# Designing a minibinder for a phage XkdN-like protein

The target is a phage XkdN-like protein from Psychrobacter, or possibly one domain of it.

Target sequence: MKKIETKGVLDKAAILAFASNSALKVEKIELSEMGGEVYIKELTAGEREALEKQMQSQTDKNAVRATVFVHSVCNADGELMFNVEDIEAIKQLPSRPVIKVFNRSNEINGITPEQVDTAEKNS

Starting minibinder, 93 residues: SVKKEKKKFKKLKKKIKKLMKKAEKIFKESKDPPSNPALTIYYFLKGYEASIDDYIKALKKPSKEIEKIIKNLKKIIKLYEKHLKILEKAVKK

Folding the sequences together gives this model.
């Protein structure tokens, strides 16, 4: 078992090493309704911000899930397969694969930051 | 039973709508922030609301898979409720 050692305050080198040494998840997901599989990627902080901005420009609730789809679905190398112009086409897909991608992407990316938990400080 | 599971979904949808109203209120009180976390939560909840609508439409028979989906939705909603409470405190000073 490996234990992460800390020196207290993180410096620039430690933060950048953490970012560069983390292989962001690229997870295979079966879309049997479409007869195949795709991958879903873990987003960087910048990619997450881009997703959030794009969602905020959508007025249609079905566009929200399609927006997550186009920002998350990638090939095995983590290269996105879609762009924002594809959102309307993704809205035409059966709901089940879109829901599956939405849920899994949110699980990988939407579970959340410890900073939300510290606001109350225990008891 | 299908009727029981649909009722659970409708209850979750009602809670989501309540949290969306709370998120909207927090955003309005924050006044013109560039990237408001409450607005982001609002949109994620909107996506879950649409998913519940689709689950209800597709529900044919009860299953352990459906009960697992309901359980996971409850956890997600509770997490967002916790986040909104924190954001609400921050806006009120």

All structures and binding outcomes here are computed predictions, not measurements.

## The binder's second helix

Is Y43->N on the binder an upgrade? No, it is predicted to be more of a sidegrade. The tyrosine lies against target M55 and Q56, while the smaller asparagine keeps only M55. Next door, binder F44 picks up target V68 and I111, which may offset the loss. The starting sequence remains the working design.

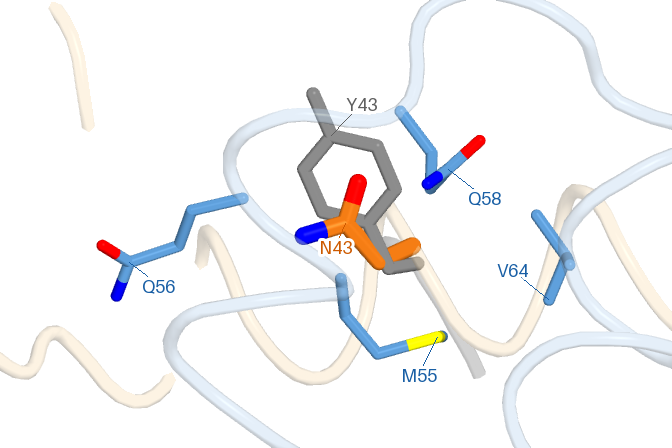
Y43->N near target M55, Q56 and V64, with the old side chain gray, the new one orange and target residues blue. In every panel, a dashed line is a polar contact in that particular model; a bond that most other predictions lack is treated as absent in the text.

What is the expected outcome of L39->M? Probably improved binding. Both side chains rest against target Q56, so the contacts do not explain the gain, though flexible, unbranched methionine may settle there more comfortably. M39 joins the working design.

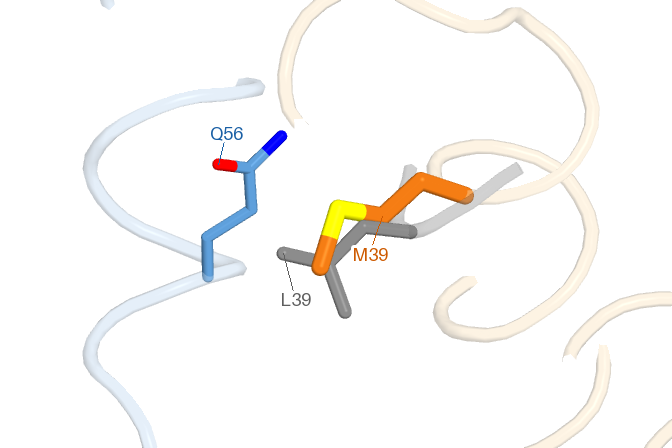
L39->M beside target Q56.

Does Y48->W make this a weaker binder or a stronger one? A weaker one, by prediction. The tyrosine leans on target F102 and hydrogen-bonds to N106. Tryptophan touches both, but its hydrogen bond goes to target N103 instead. The site seems to prefer the size and hydroxyl placement of tyrosine, so Y48 stays.

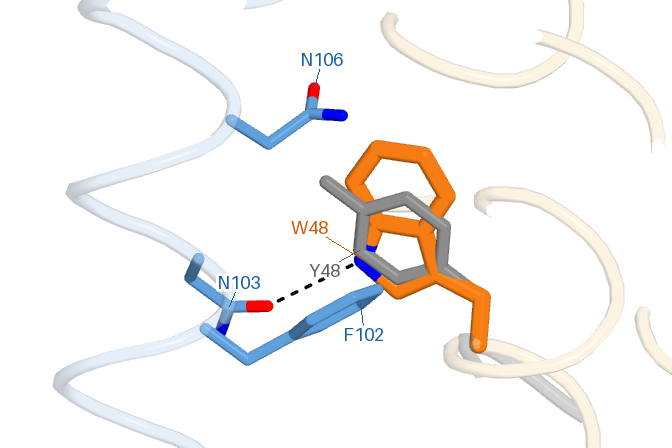
Y48->W with target F102, N103 and N106.

What does S51->A do to binding? It is predicted to impair it severely. Alanine keeps the serine's contact with target I99, but without a hydroxyl it cannot hydrogen-bond to target R65. Such a large cost for removing one oxygen suggests that this bond is an anchor. The working design keeps S51.

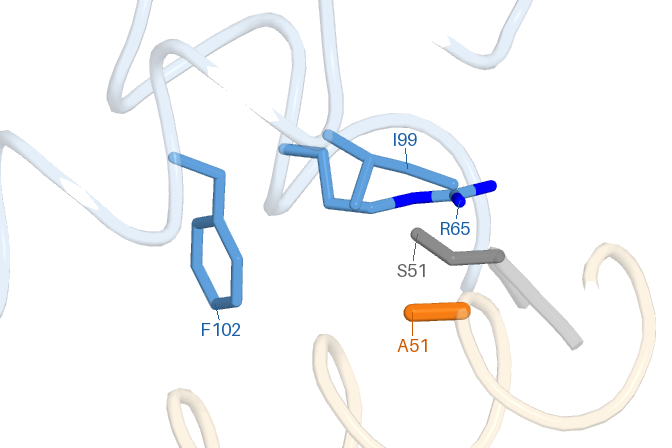
S51->A with target R65, I99 and F102.

## Where the second and third helices meet the target

Is the combination of I41->A, A50->Q and H83->Y an upgrade? Yes, a predicted upgrade, and all three are carried forward. Binder position 41 only grazes target I111 before and after. A50 lies against target K61 and R65, whereas the longer, polar glutamine keeps R65 and hydrogen-bonds to the backbone of target N62.

On the binder's third helix, position 83 keeps target I111 and trades P113 for V116, a nonpolar partner that suits an aromatic ring. Either the new bond or the new packing could help, but this step cannot separate them.

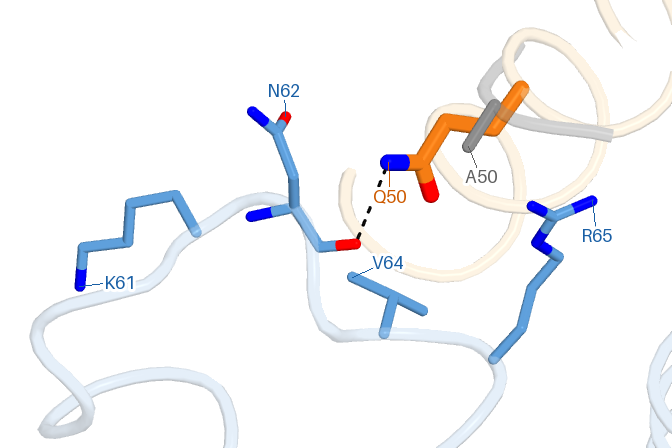
A50->Q with target K61, N62, V64 and R65.

What should we expect from F44->Y, K82->F and I86->S together? Probably unchanged binding. The ring at 44 shifts from target N106 and G110 to M55, F102 and N106. Replacing K82 removes a salt bridge to target E120, while serine at 86 adds a hydrogen bond to that same glutamate. Gains and losses may cancel, and none of the three is kept.

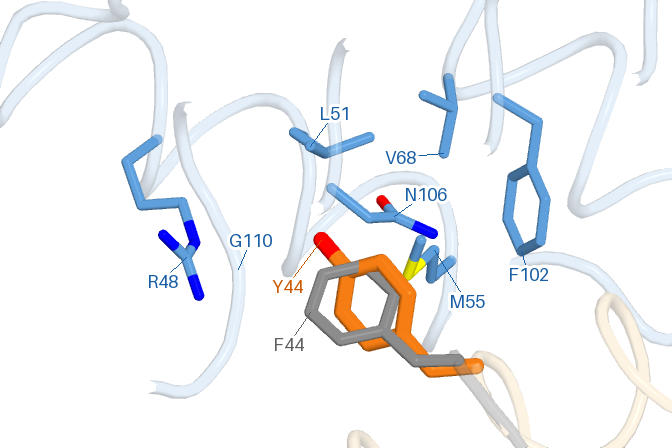
F44->Y among target M55, F102, N106 and G110.

Would M39->S, G47->V and Y48->V weaken the binder or strengthen it? The prediction is a far weaker binder, with no reliable placement on the target and so no new contacts to read. In the working design, G47 sits just within reach of target V64, R65 and F102, where a valine might not fit. Losing Y48 also removes the ring and hydroxyl that engage target F102 and N106, while M39 has only a faint contact with target Q56 to lose. The set is dropped.

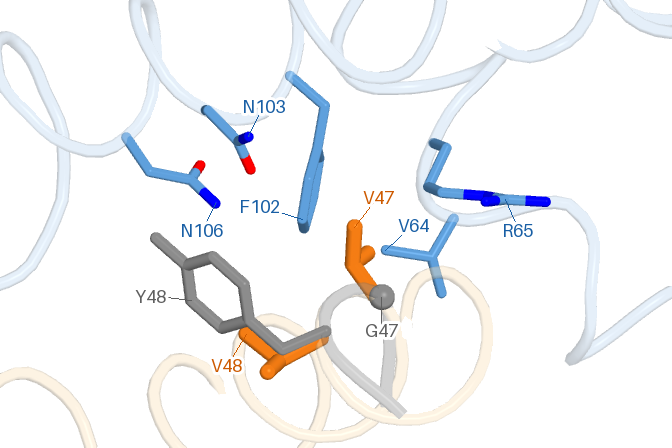
G47->V and Y48->V, laid onto the earlier design's pose, near target V64, R65, F102 and N106.

How do F27->D, Y48->K and Y83->W affect binding? They sharply impair predicted binding and are not kept. Lysine at 48 hydrogen-bonds to target N103 but gives up F102 and N106. Tryptophan at 83 holds target I111 without V116, and position 27 loses its light touch on target Q56. The blame cannot be divided, although trading N106 for N103 echoes the Y48->W step.

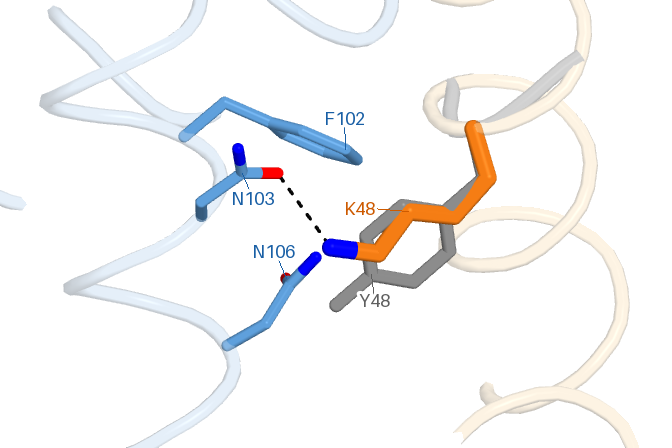
Y48->K with target F102, N103 and N106.

## The binder's loop and the helix that follows

Is N36->K an upgrade? No, it is modelled as a sidegrade. Neither asparagine nor lysine makes a lasting contact with the target from this loop position, so the added charge has no evident partner. N36 stays.

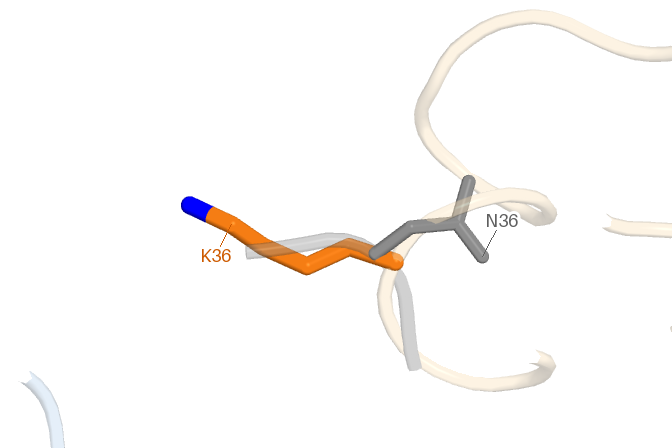
N36->K, with no target residue close enough to be drawn.

What is the likely result of Y55->E? Diminished binding is expected. The tyrosine, on the binder's second helix, covers target I99, and glutamate exchanges that contact for a salt bridge with target R96. An ion pair must compete with water, and here it appears to be worth less than shielding a hydrophobic side chain. Y55 is retained.

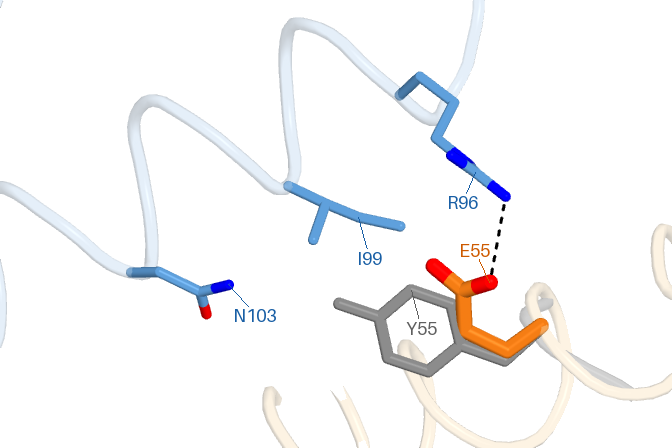
Y55->E with target R96, I99 and N103.

Is the binder weaker or stronger with T40->A, F44->Q and S51->Q? Much weaker, as computed, so the working design stands. Alanine loses the threonine's hydrogen bond to target E52. Glutamine at 44 merely brushes target F102 and N106, where phenylalanine sits against N106 and G110. Glutamine at 51 bonds to target N103 instead of R65, which suggests that being polar is not enough there, though all three substitutions may contribute.

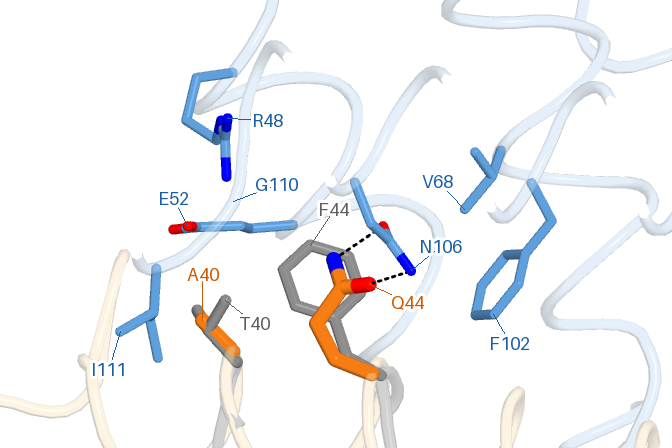
F44->Q and T40->A with target E52, F102, N106 and G110.

What do A41->S, Y43->F and S51->P do to binding? They are predicted to impair it greatly, and all are discarded. Position 41 loses its slight contact with target I111, and the ring at 43 keeps target M55 but lets go of Q56 and V64. Proline cannot make the serine's hydrogen bond to target R65 and tends to distort helices. That could explain why binder Q50 also loses target N62, and binder D54 its salt bridge to R65.

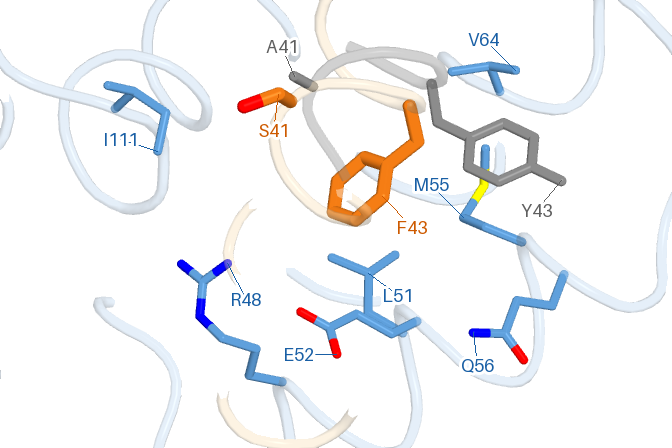
Y43->F and A41->S with target M55, Q56, V64 and I111.

## The target's nonpolar patches and their polar neighbours

Do F44->M, E65->D and I86->V add up to an upgrade? Yes, the prediction is an upgrade, and all three enter the working design. Where phenylalanine meets target N106 and G110, methionine reaches the hydrophobic cluster of target M55, V68 and F102, a good match for a flexible, nonpolar chain.

Binder position 65 has no stable target contact either way, and valine at 86 meets target A119 and E120 just as isoleucine does. Binder K82 loses its salt bridge to E120. Methionine is a plausible source of the gain, but it is not tested alone.

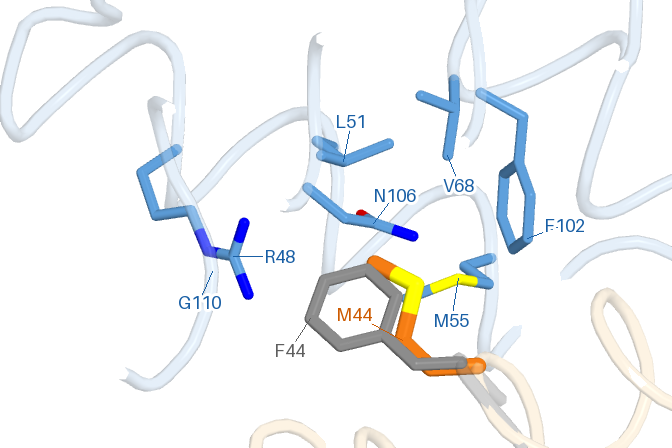
F44->M among target M55, V68, F102 and N106.

What outcome is expected from V2->K, M44->F and L79->K? Probably much diminished binding. Binder position 2 does not engage the target, and the restored phenylalanine keeps target M55, V68 and F102 while adding N106 and I111. Lysine at 79 gains a salt bridge to target E114 but gives up the leucine's contacts with I111 and V116, and binder Y80 and Y83 lose I111 too. A charge in this oily patch is a reasonable suspect, though unproven. None of the three is kept.

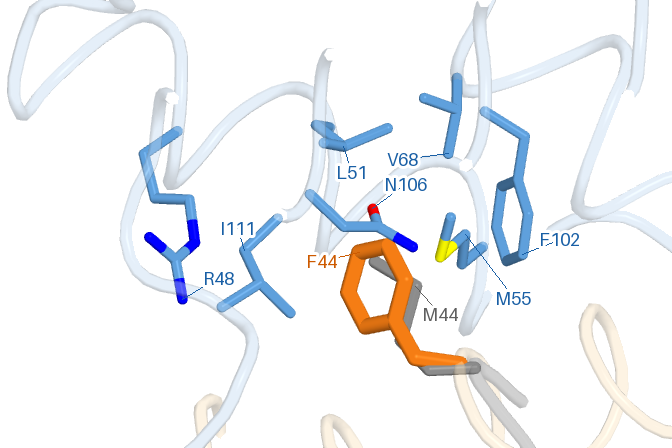
M44->F among target M55, V68, F102, N106 and I111.

Do D54->A, Y80->F and K89->R leave the binder weaker or stronger? Far weaker, according to the prediction. Alanine removes the aspartate's salt bridge with target R65 and most of its contact with S95, and binder M44 slips away from target M55 and V68. The ring at 80 still meets target I111, and arginine at 89 gains a hydrogen bond to target S123. The lost salt bridge looks the likeliest cause, and the whole set is left behind.

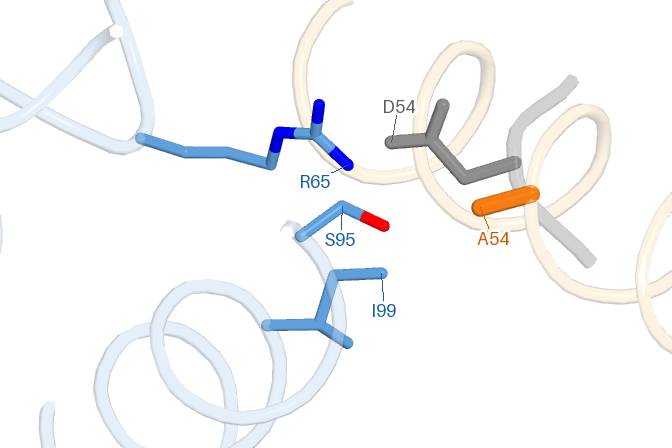
D54->A with target R65, S95 and I99.

How does binding respond to Y43->F, S51->L and Y83->W? It is predicted to suffer, so the working design is unchanged. Both aromatic replacements keep their partners, and the one at 43 adds target V64. Leucine at 51 touches target I99 and F102 but cannot hydrogen-bond to R65. Extra nonpolar contact might be why the drop is milder than with S51->A, although the surrounding sequence differs too.

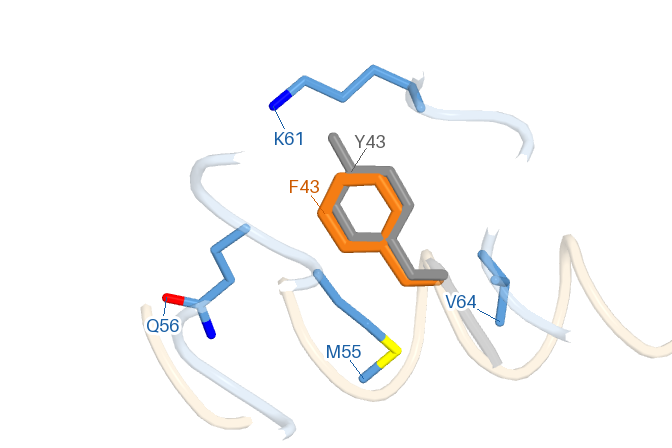
Y43->F with target M55, Q56, K61 and V64.

Is S35->I an upgrade? No, it comes out as a predicted sidegrade. In the binder's loop, serine hydrogen-bonds to target E52, whereas isoleucine rests against target E49 and E52. One kind of contact seems to stand in for the other, and S35 stays.

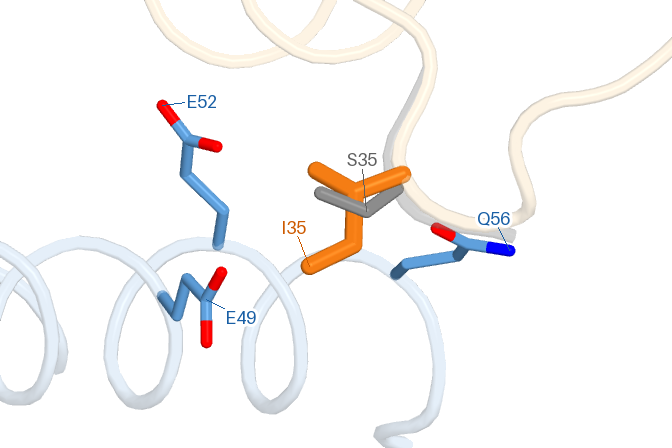
S35->I with target E49, E52 and Q56.

What is the expected effect of Y83->E? Probably diminished binding. The tyrosine spans target I111 and V116, while glutamate reaches only I111. A carboxylate is likely a poor replacement for a broad ring against these nonpolar side chains, so Y83 remains.

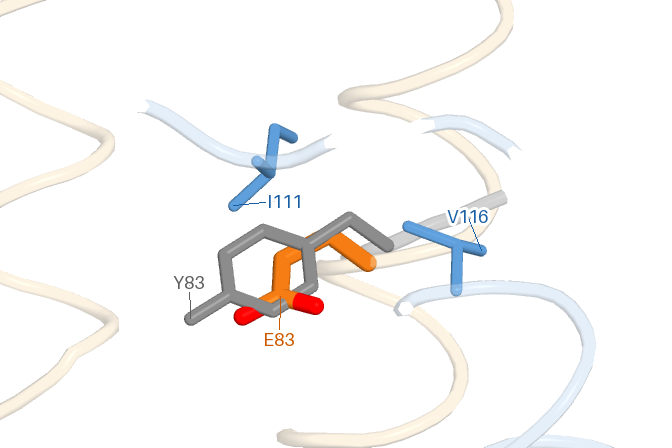
Y83->E with target I111 and V116.

## The whole interface

The best design carries L39->M, I41->A, F44->M, A50->Q, E65->D, H83->Y and I86->V. It is predicted to bind far better than the starting design, and its interface is modelled with confidence.

Final sequence: SVKKEKKKFKKLKKKIKKLMKKAEKIFKESKDPPSNPAMTAYYMLKGYEQSIDDYIKALKKPSKDIEKIIKNLKKIIKLYEKYLKVLEKAVKK

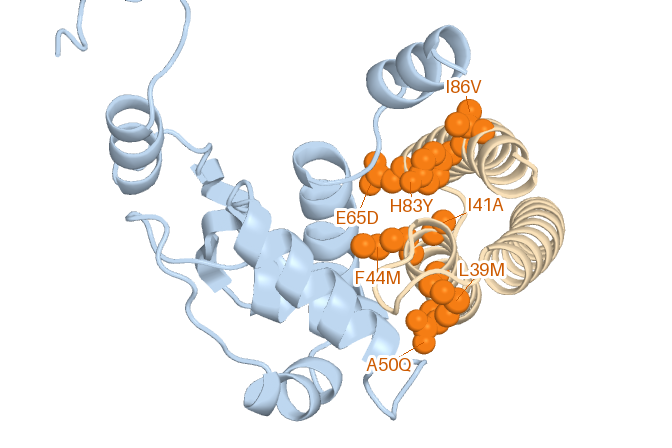
The final complex, with the target pale blue, the binder pale orange and side chains that differ from the start as orange spheres.

On the binder's second helix, the predictions favor precise polar partners for target R65: a small hydroxyl at S51 and a carboxylate at D54. The evidence is clearest for S51, since every variant that replaces it fares worse, including alanine alone. They also favor tyrosine at 48, meeting target F102 and bonding to N106, and at 55, covering target I99. A flexible hydrophobe at 44 for target M55, V68 and F102 and a glutamine at 50 for the backbone of target N62 look useful, though each arrives with other substitutions. Methionine at 39, beside target Q56, helps on its own.

On the third helix, the predictions favor nonpolar and aromatic side chains, with binder L79, Y80 and Y83 covering the target patch of I111, P113 and V116. Elsewhere, binder positions 35, 36 and 43 tolerate the single substitutions tried. The modelled results argue against charges at 48, 55, 79 and 83, tryptophan at 48 and, less certainly, added bulk at G47. In these predictions, a new salt bridge does not make up for uncovering the target's hydrophobic surface.